Changing a nanobody against Chlorovirus sulfhydryl oxidase

Our target is the sulfhydryl oxidase of Chlorovirus: MNSNKAPNFDPKIWGASMWLIFHMVALRFPVNPTISDKKRFETYYKSLPYVIPCDGCCIGFTKILEMTKFGAKDLKNRDALFSWTVKAHSLVNIKTGKEPRNEPEYWKKQYLSLANK

Our starting binder is this nanobody: EVQLVESGGGLVQPGRSLTLSCAASGSSFDNYINGWYRQAPGKQRELVAAILLGVAGSADSVKGRFTISRDNAKNSIYLQMNSLRPEDTALYYCARRDTRRLNKRYWGQGTQVTVSS

Every structure and binding outcome here is a computational estimate, and none has been measured.

1. We begin with A56G, T99K and L102I. In the starting design, our baseline, binder Ala56 grazes target Ile94 and Lys95, Thr99 rests on target Asn102, and Leu102 on target Pro104. On this prediction, the changes would make binding weaker. Lys99 and Ile102 find no steady partner, so lost packing is a likely cause.

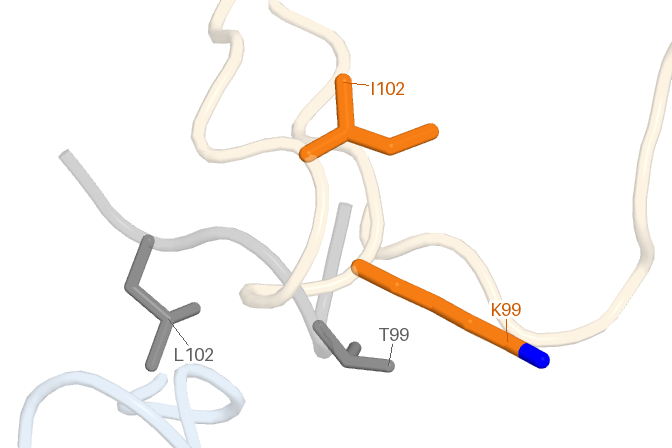
L102I and T99K, with old side chains gray and new ones orange; target residues, otherwise blue, are too distant to appear. Here and below, any dashes link polar atoms that lie close in one sampled model; the discussion ignores those that don't recur across predictions.

2. Next come I51A, L52V and T99Q. Binder Ile51 brushes target Ile94, Leu52 sits against target Leu91 and Ile94, and Thr99 meets target Asn102. The predicted effect on binding is detrimental. The nanobody shifts, Val52 leaves target Leu91, and Ala51 and Gln99 lack steady contacts. Any of these losses could matter.

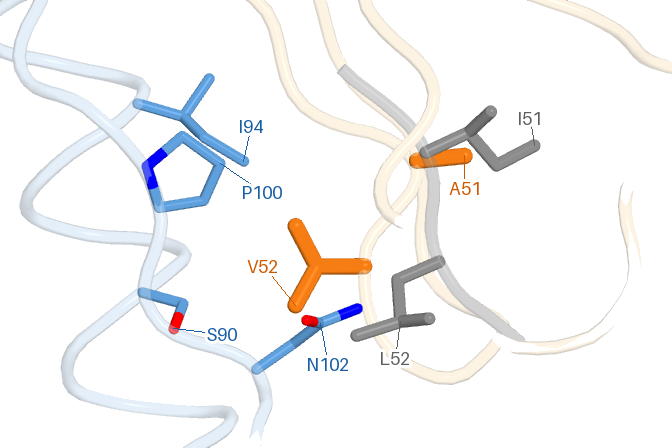
L52V and I51A, with target Ser90, Ile94, Pro100 and Asn102.

3. Now take N31E, G57M and L102H. Binder Asn31 has no steady partner, Gly57 skims target Ile94 and Lys95, and Leu102 touches target Pro104. In modelled binding, this is neither a clear gain nor a loss, so the baseline stays. Met57 packs against target Met67, Leu91, Ile94 and Lys95, and His102 hydrogen-bonds to target Glu103. But a shift pulls binder Leu53 off target Thr68 and Leu91, perhaps cancelling those gains.

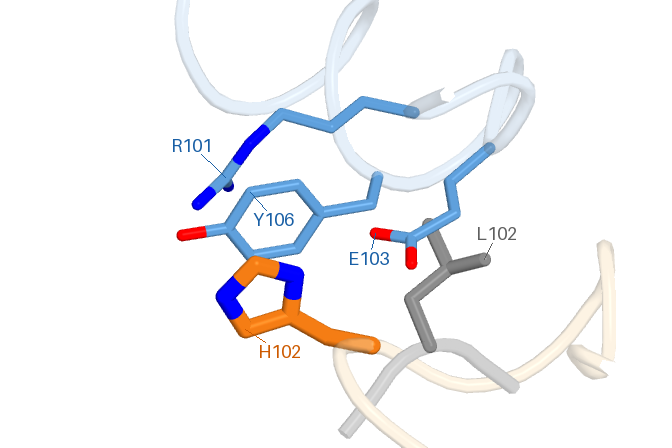
L102H, with target Arg101, Glu103 and Tyr106.

4. This mutant combines G57I, R97Y and L102F. Binder Gly57 lies beside target Ile94 and Lys95, Arg97 forms a salt bridge with target Glu103, and Leu102 meets target Pro104. As predicted here, binding would be far weaker. No reliable bound structure emerges, so we can only suspect added bulk or the missing charge pair.

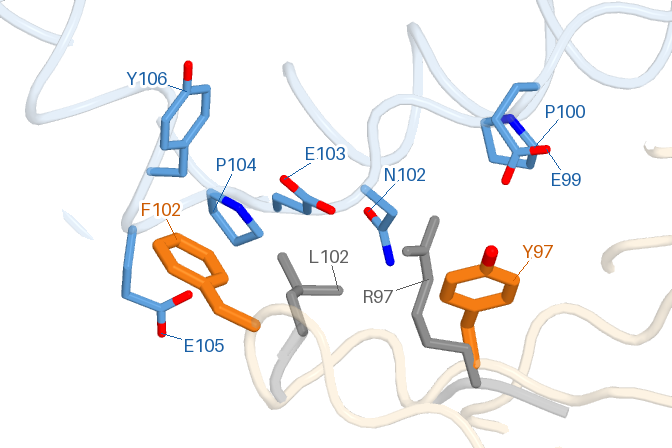
L102F and R97Y laid onto the earlier pose, with target residues including Glu103 and Pro104.

5. Consider G57D, L102I and R105E. These replace the same glycine and leucine, plus binder Arg105, which pairs with target Glu99. The computed effect on binding is severely detrimental. The nanobody cannot be placed with confidence. Its new Glu105 might repel target Glu99, though that change is not tested alone.

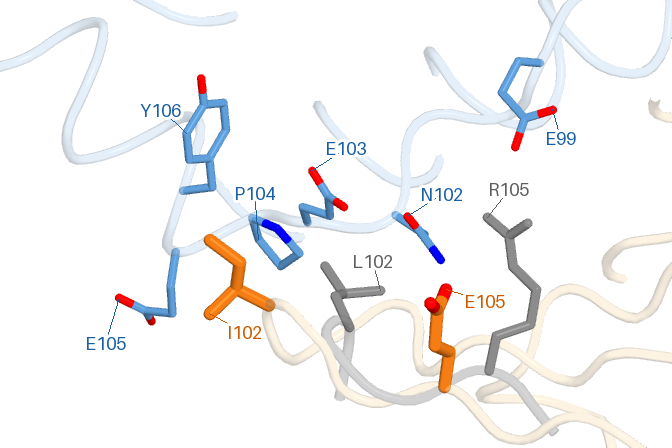
L102I and R105E, with target residues including Glu99 and Pro104.

6. I33N changes a CDR1 isoleucine that lies against target Pro100 and Asn102. For predicted binding, it is a large step backward from the baseline. We get no dependable pose, which suggests that a polar amide cannot replace this hydrophobic support.

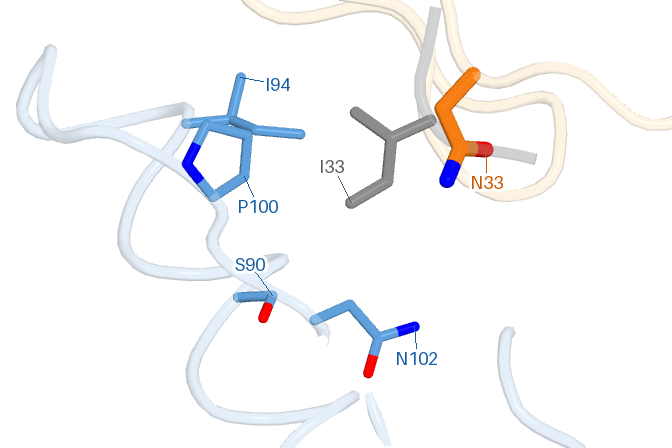
I33N, with target Ser90, Ile94, Pro100 and Asn102.

7. Here L52V comes alone, shortening the side chain on target Leu91 and Ile94. By this estimate, it would weaken binding. The pose shifts: Val52 meets target Ser90, Ile94, Pro100 and Asn102, while binder Leu53 loses target Thr68 and Leu91. Leucine's reach probably keeps CDR2 seated on the helix.

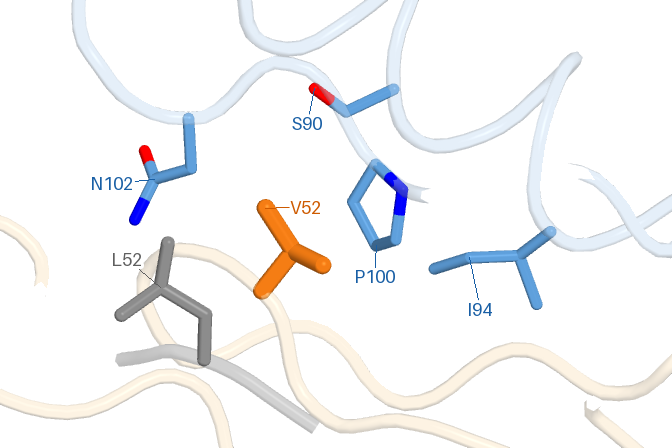
L52V, with target Ser90, Ile94, Pro100 and Asn102.

8. We turn to S28P, S58Y and R100E. Binder Ser28 and Arg100 have no stable contacts, and Ser58 grazes target Ile94 and Gly97. The expected effect on binding is about neutral, and we keep the baseline. Glu100 forms a salt bridge with target Lys87, which either adds little or is offset by the other changes.

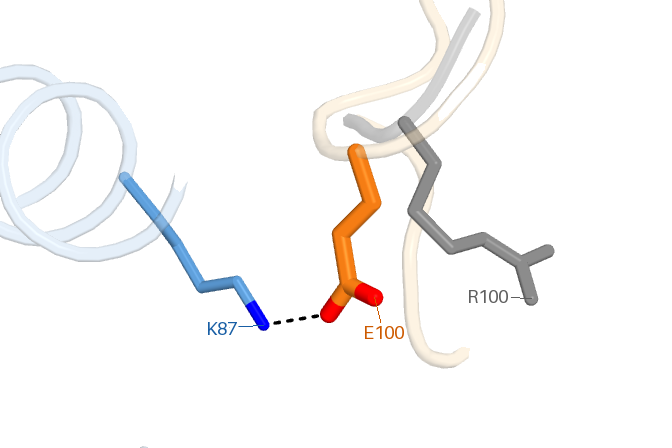
R100E, with target Lys87.

9. R100Y replaces only that unengaged arginine. In predicted binding, it stands roughly level with the baseline and is not kept. Tyr100 hydrogen-bonds to target Lys87, perhaps gaining little over the water it displaces.

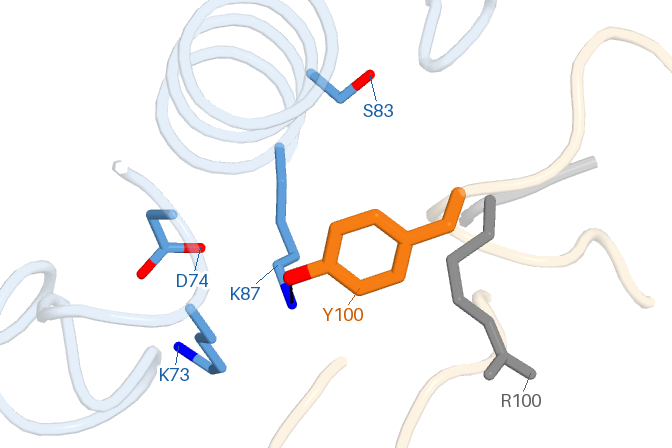
R100Y, with target Lys73, Asp74, Ser83 and Lys87.

10. R97K changes the arginine paired with target Glu103. On this prediction, binding would be little different, so the baseline holds. Lys97 only brushes target Asn102 and Glu103, suggesting that the salt bridge is dispensable.

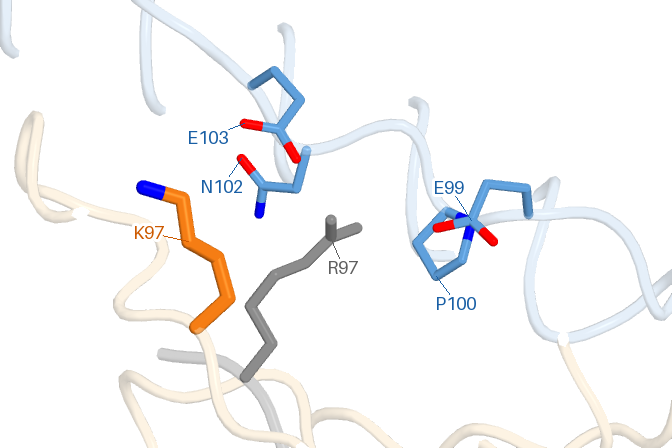
R97K, with target Glu99, Pro100, Asn102 and Glu103.

11. L53W replaces a leucine nestled against target Met67, Thr68 and Leu91. Its modelled effect on binding is unfavorable. Trp53 keeps target Leu91 and reaches Lys87, but abandons Met67 and Thr68. The ring may be too large for leucine's place.

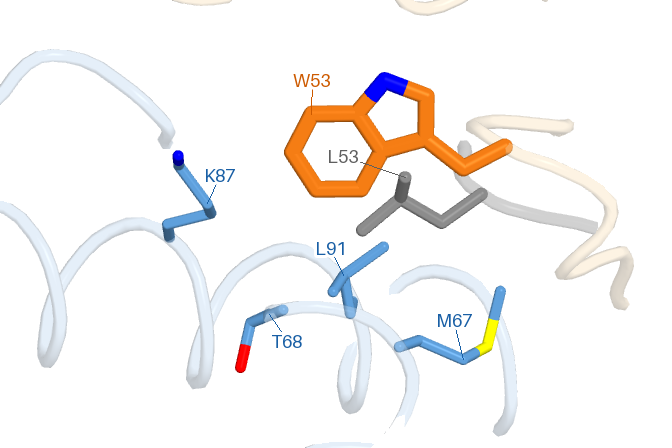
L53W, with target Met67, Thr68, Lys87 and Leu91.

12. Next door, G54R replaces a glycine that just reaches target Met67. In predicted binding, this is an improvement, and it becomes our baseline. Arg54 lies against that methionine, and binder Val55 gains target Ile94. Arginine's long hydrocarbon stem plausibly extends the hydrophobic contact.

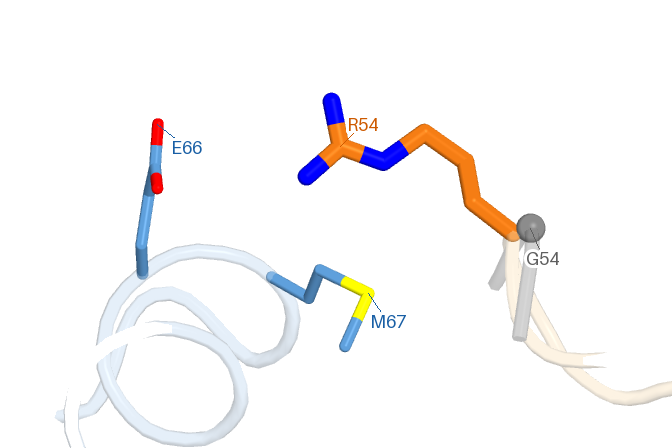
G54R, with target Glu66 and Met67.

13. On that background we try R100E alone, with binder Arg100 still lacking a steady partner. The prediction is stronger binding, so we carry it forward. Glu100 only grazes target Lys87, so direct contact explains little. An acid near that lysine may be electrostatically helpful in a way the uncharged tyrosine is not.

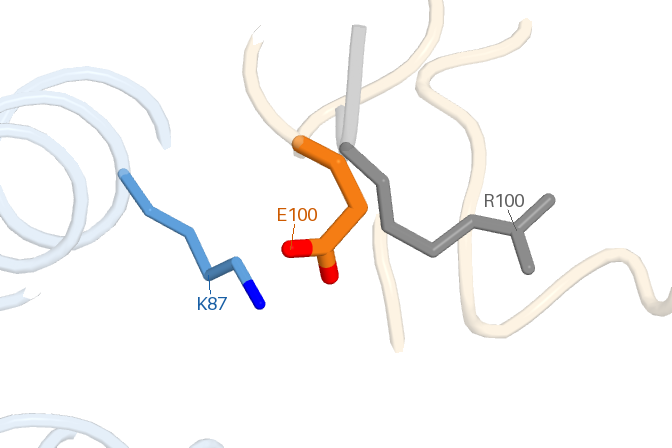
R100E, with target Lys87.

14. R97S removes an arginine that now hydrogen-bonds to the backbone of target Asn102 and pairs with target Glu103. The computed effect on binding is essentially neutral, and the baseline stays. Ser97 hydrogen-bonds to target Asn102, and binder Arg105 gains packing there, possibly compensating for the salt bridge.

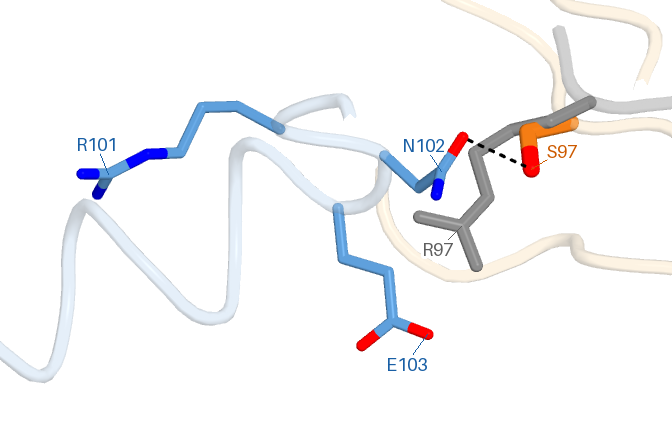
R97S, with target Arg101, Asn102 and Glu103.

15. R101L changes binder Arg101, which has no lasting contact with the target. For expected binding, this is a step backward. Leu101 finds no steady partner either, so the contacts leave the result unexplained.

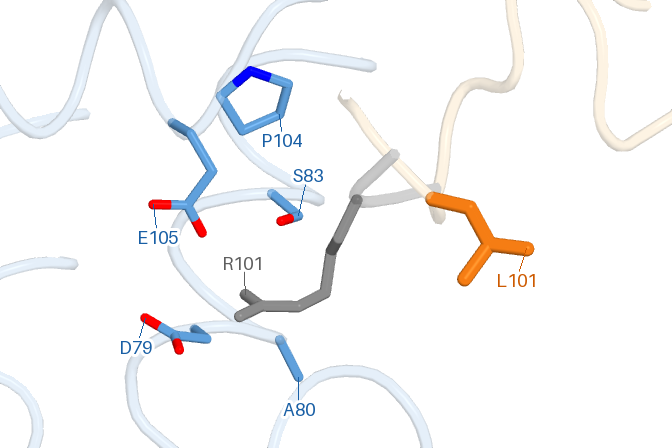
R101L, with target Asp79, Ala80, Ser83, Pro104 and Glu105.

16. Now we combine R97S, D98S and R101V. Binder Arg97 holds target Asn102 and Glu103, Asp98 brushes target Asn102, and Arg101 is unengaged. On this prediction, binding would be stronger, and all three join the baseline. Val101 packs against target Asp79, Glu105 and Lys108, with a backbone hydrogen bond to target Ser83. Binder Tyr37 gains a hydrogen bond to target Asn102, and Thr99 reaches target Val86. Smaller side chains may let CDR3 settle closer. R97S alone is neutral, and we cannot divide the credit further.

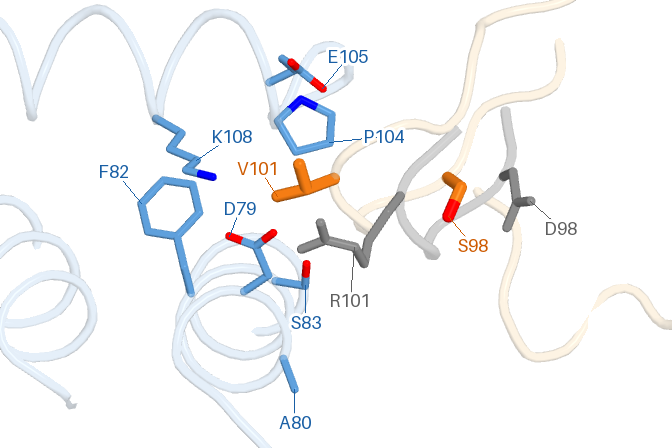
R101V and D98S, with target residues including Asp79, Ser83, Glu105 and Lys108.

17. Take L52I, S58D and V101L. Binder Leu52 rests on target Leu91 and Ile94, Ser58 skims target Gly97, and Val101 holds the site just described. The predicted effect on binding is strongly detrimental. Ile52 and Asp58 keep those partners, but Leu101 loses the hydrogen bond to target Ser83, and binder Leu53 and Val55 lose target Thr68 and Ile94, respectively. Altered side-chain shapes may unsettle both loops.

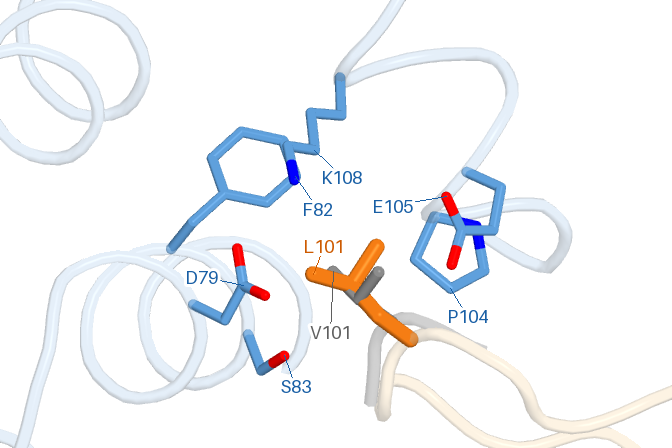
V101L, with target residues including Asp79, Phe82, Ser83 and Lys108.

18. Consider A50S, T99I and V101A. Binder Ala50 sits on target Ile94, Thr99 on target Val86 and Lys87, and Val101 among target Asp79, Glu105 and Lys108. In modelled binding, this falls far behind the baseline. Ser50 and Ala101 make only glancing contact, Ile99 loses target Val86, and the hydrogen bonds to target Ser83 and from binder Tyr37 to target Asn102 disappear. The damage may well be shared.

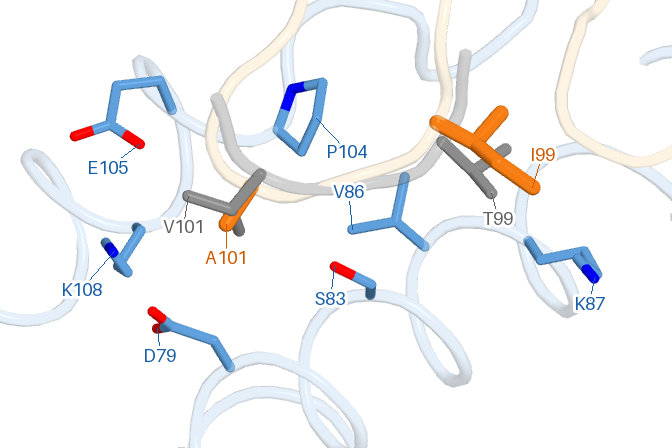
V101A and T99I, with target residues including Ser83, Val86, Lys87 and Glu105.

The best design overall is mutant 16, which carries G54R, R97S, D98S, R100E and R101V. Its interface is confidently modelled, and its predicted binding is far better than the starting design's.

Here is its sequence: EVQLVESGGGLVQPGRSLTLSCAASGSSFDNYINGWYRQAPGKQRELVAAILLRVAGSADSVKGRFTISRDNAKNSIYLQMNSLRPEDTALYYCARSSTEVLNKRYWGQGTQVTVSS

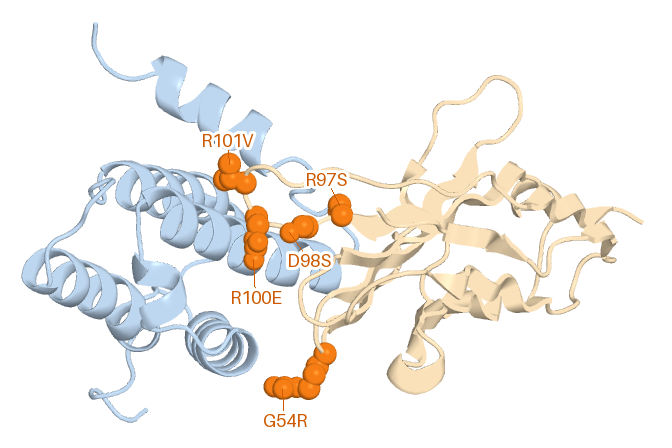
The final complex, with the target pale blue, the binder pale orange and the changed side chains as orange spheres.

So what does this target want? The predictions favor well-fitted hydrophobic packing over target Met67, Leu91 and Ile94, supplied by binder Ala50, Leu52, Leu53 and Val55 and extended by Arg54. They also favor a hydrophobic binder Ile33 on target Pro100. Binder Tyr37 and Arg105 offer target Glu99 a hydrogen bond and a positive charge, though neither is tested alone.

In the binder's CDR3, the predictions favor an acid at 100 and the combination of serines at 97 and 98 with valine at 101, keeping Thr99 against target Val86 and Lys87. The salt bridge to target Glu103 appears optional.

They argue against a polar asparagine at binder position 33, a shorter side chain at 52, a bulky ring at 53 and leucine at 101. Less certainly, since these come with other changes, they disfavor alanine at 101 and charge reversal at 105. Above all, they favor adding contacts while leaving CDR2 seated.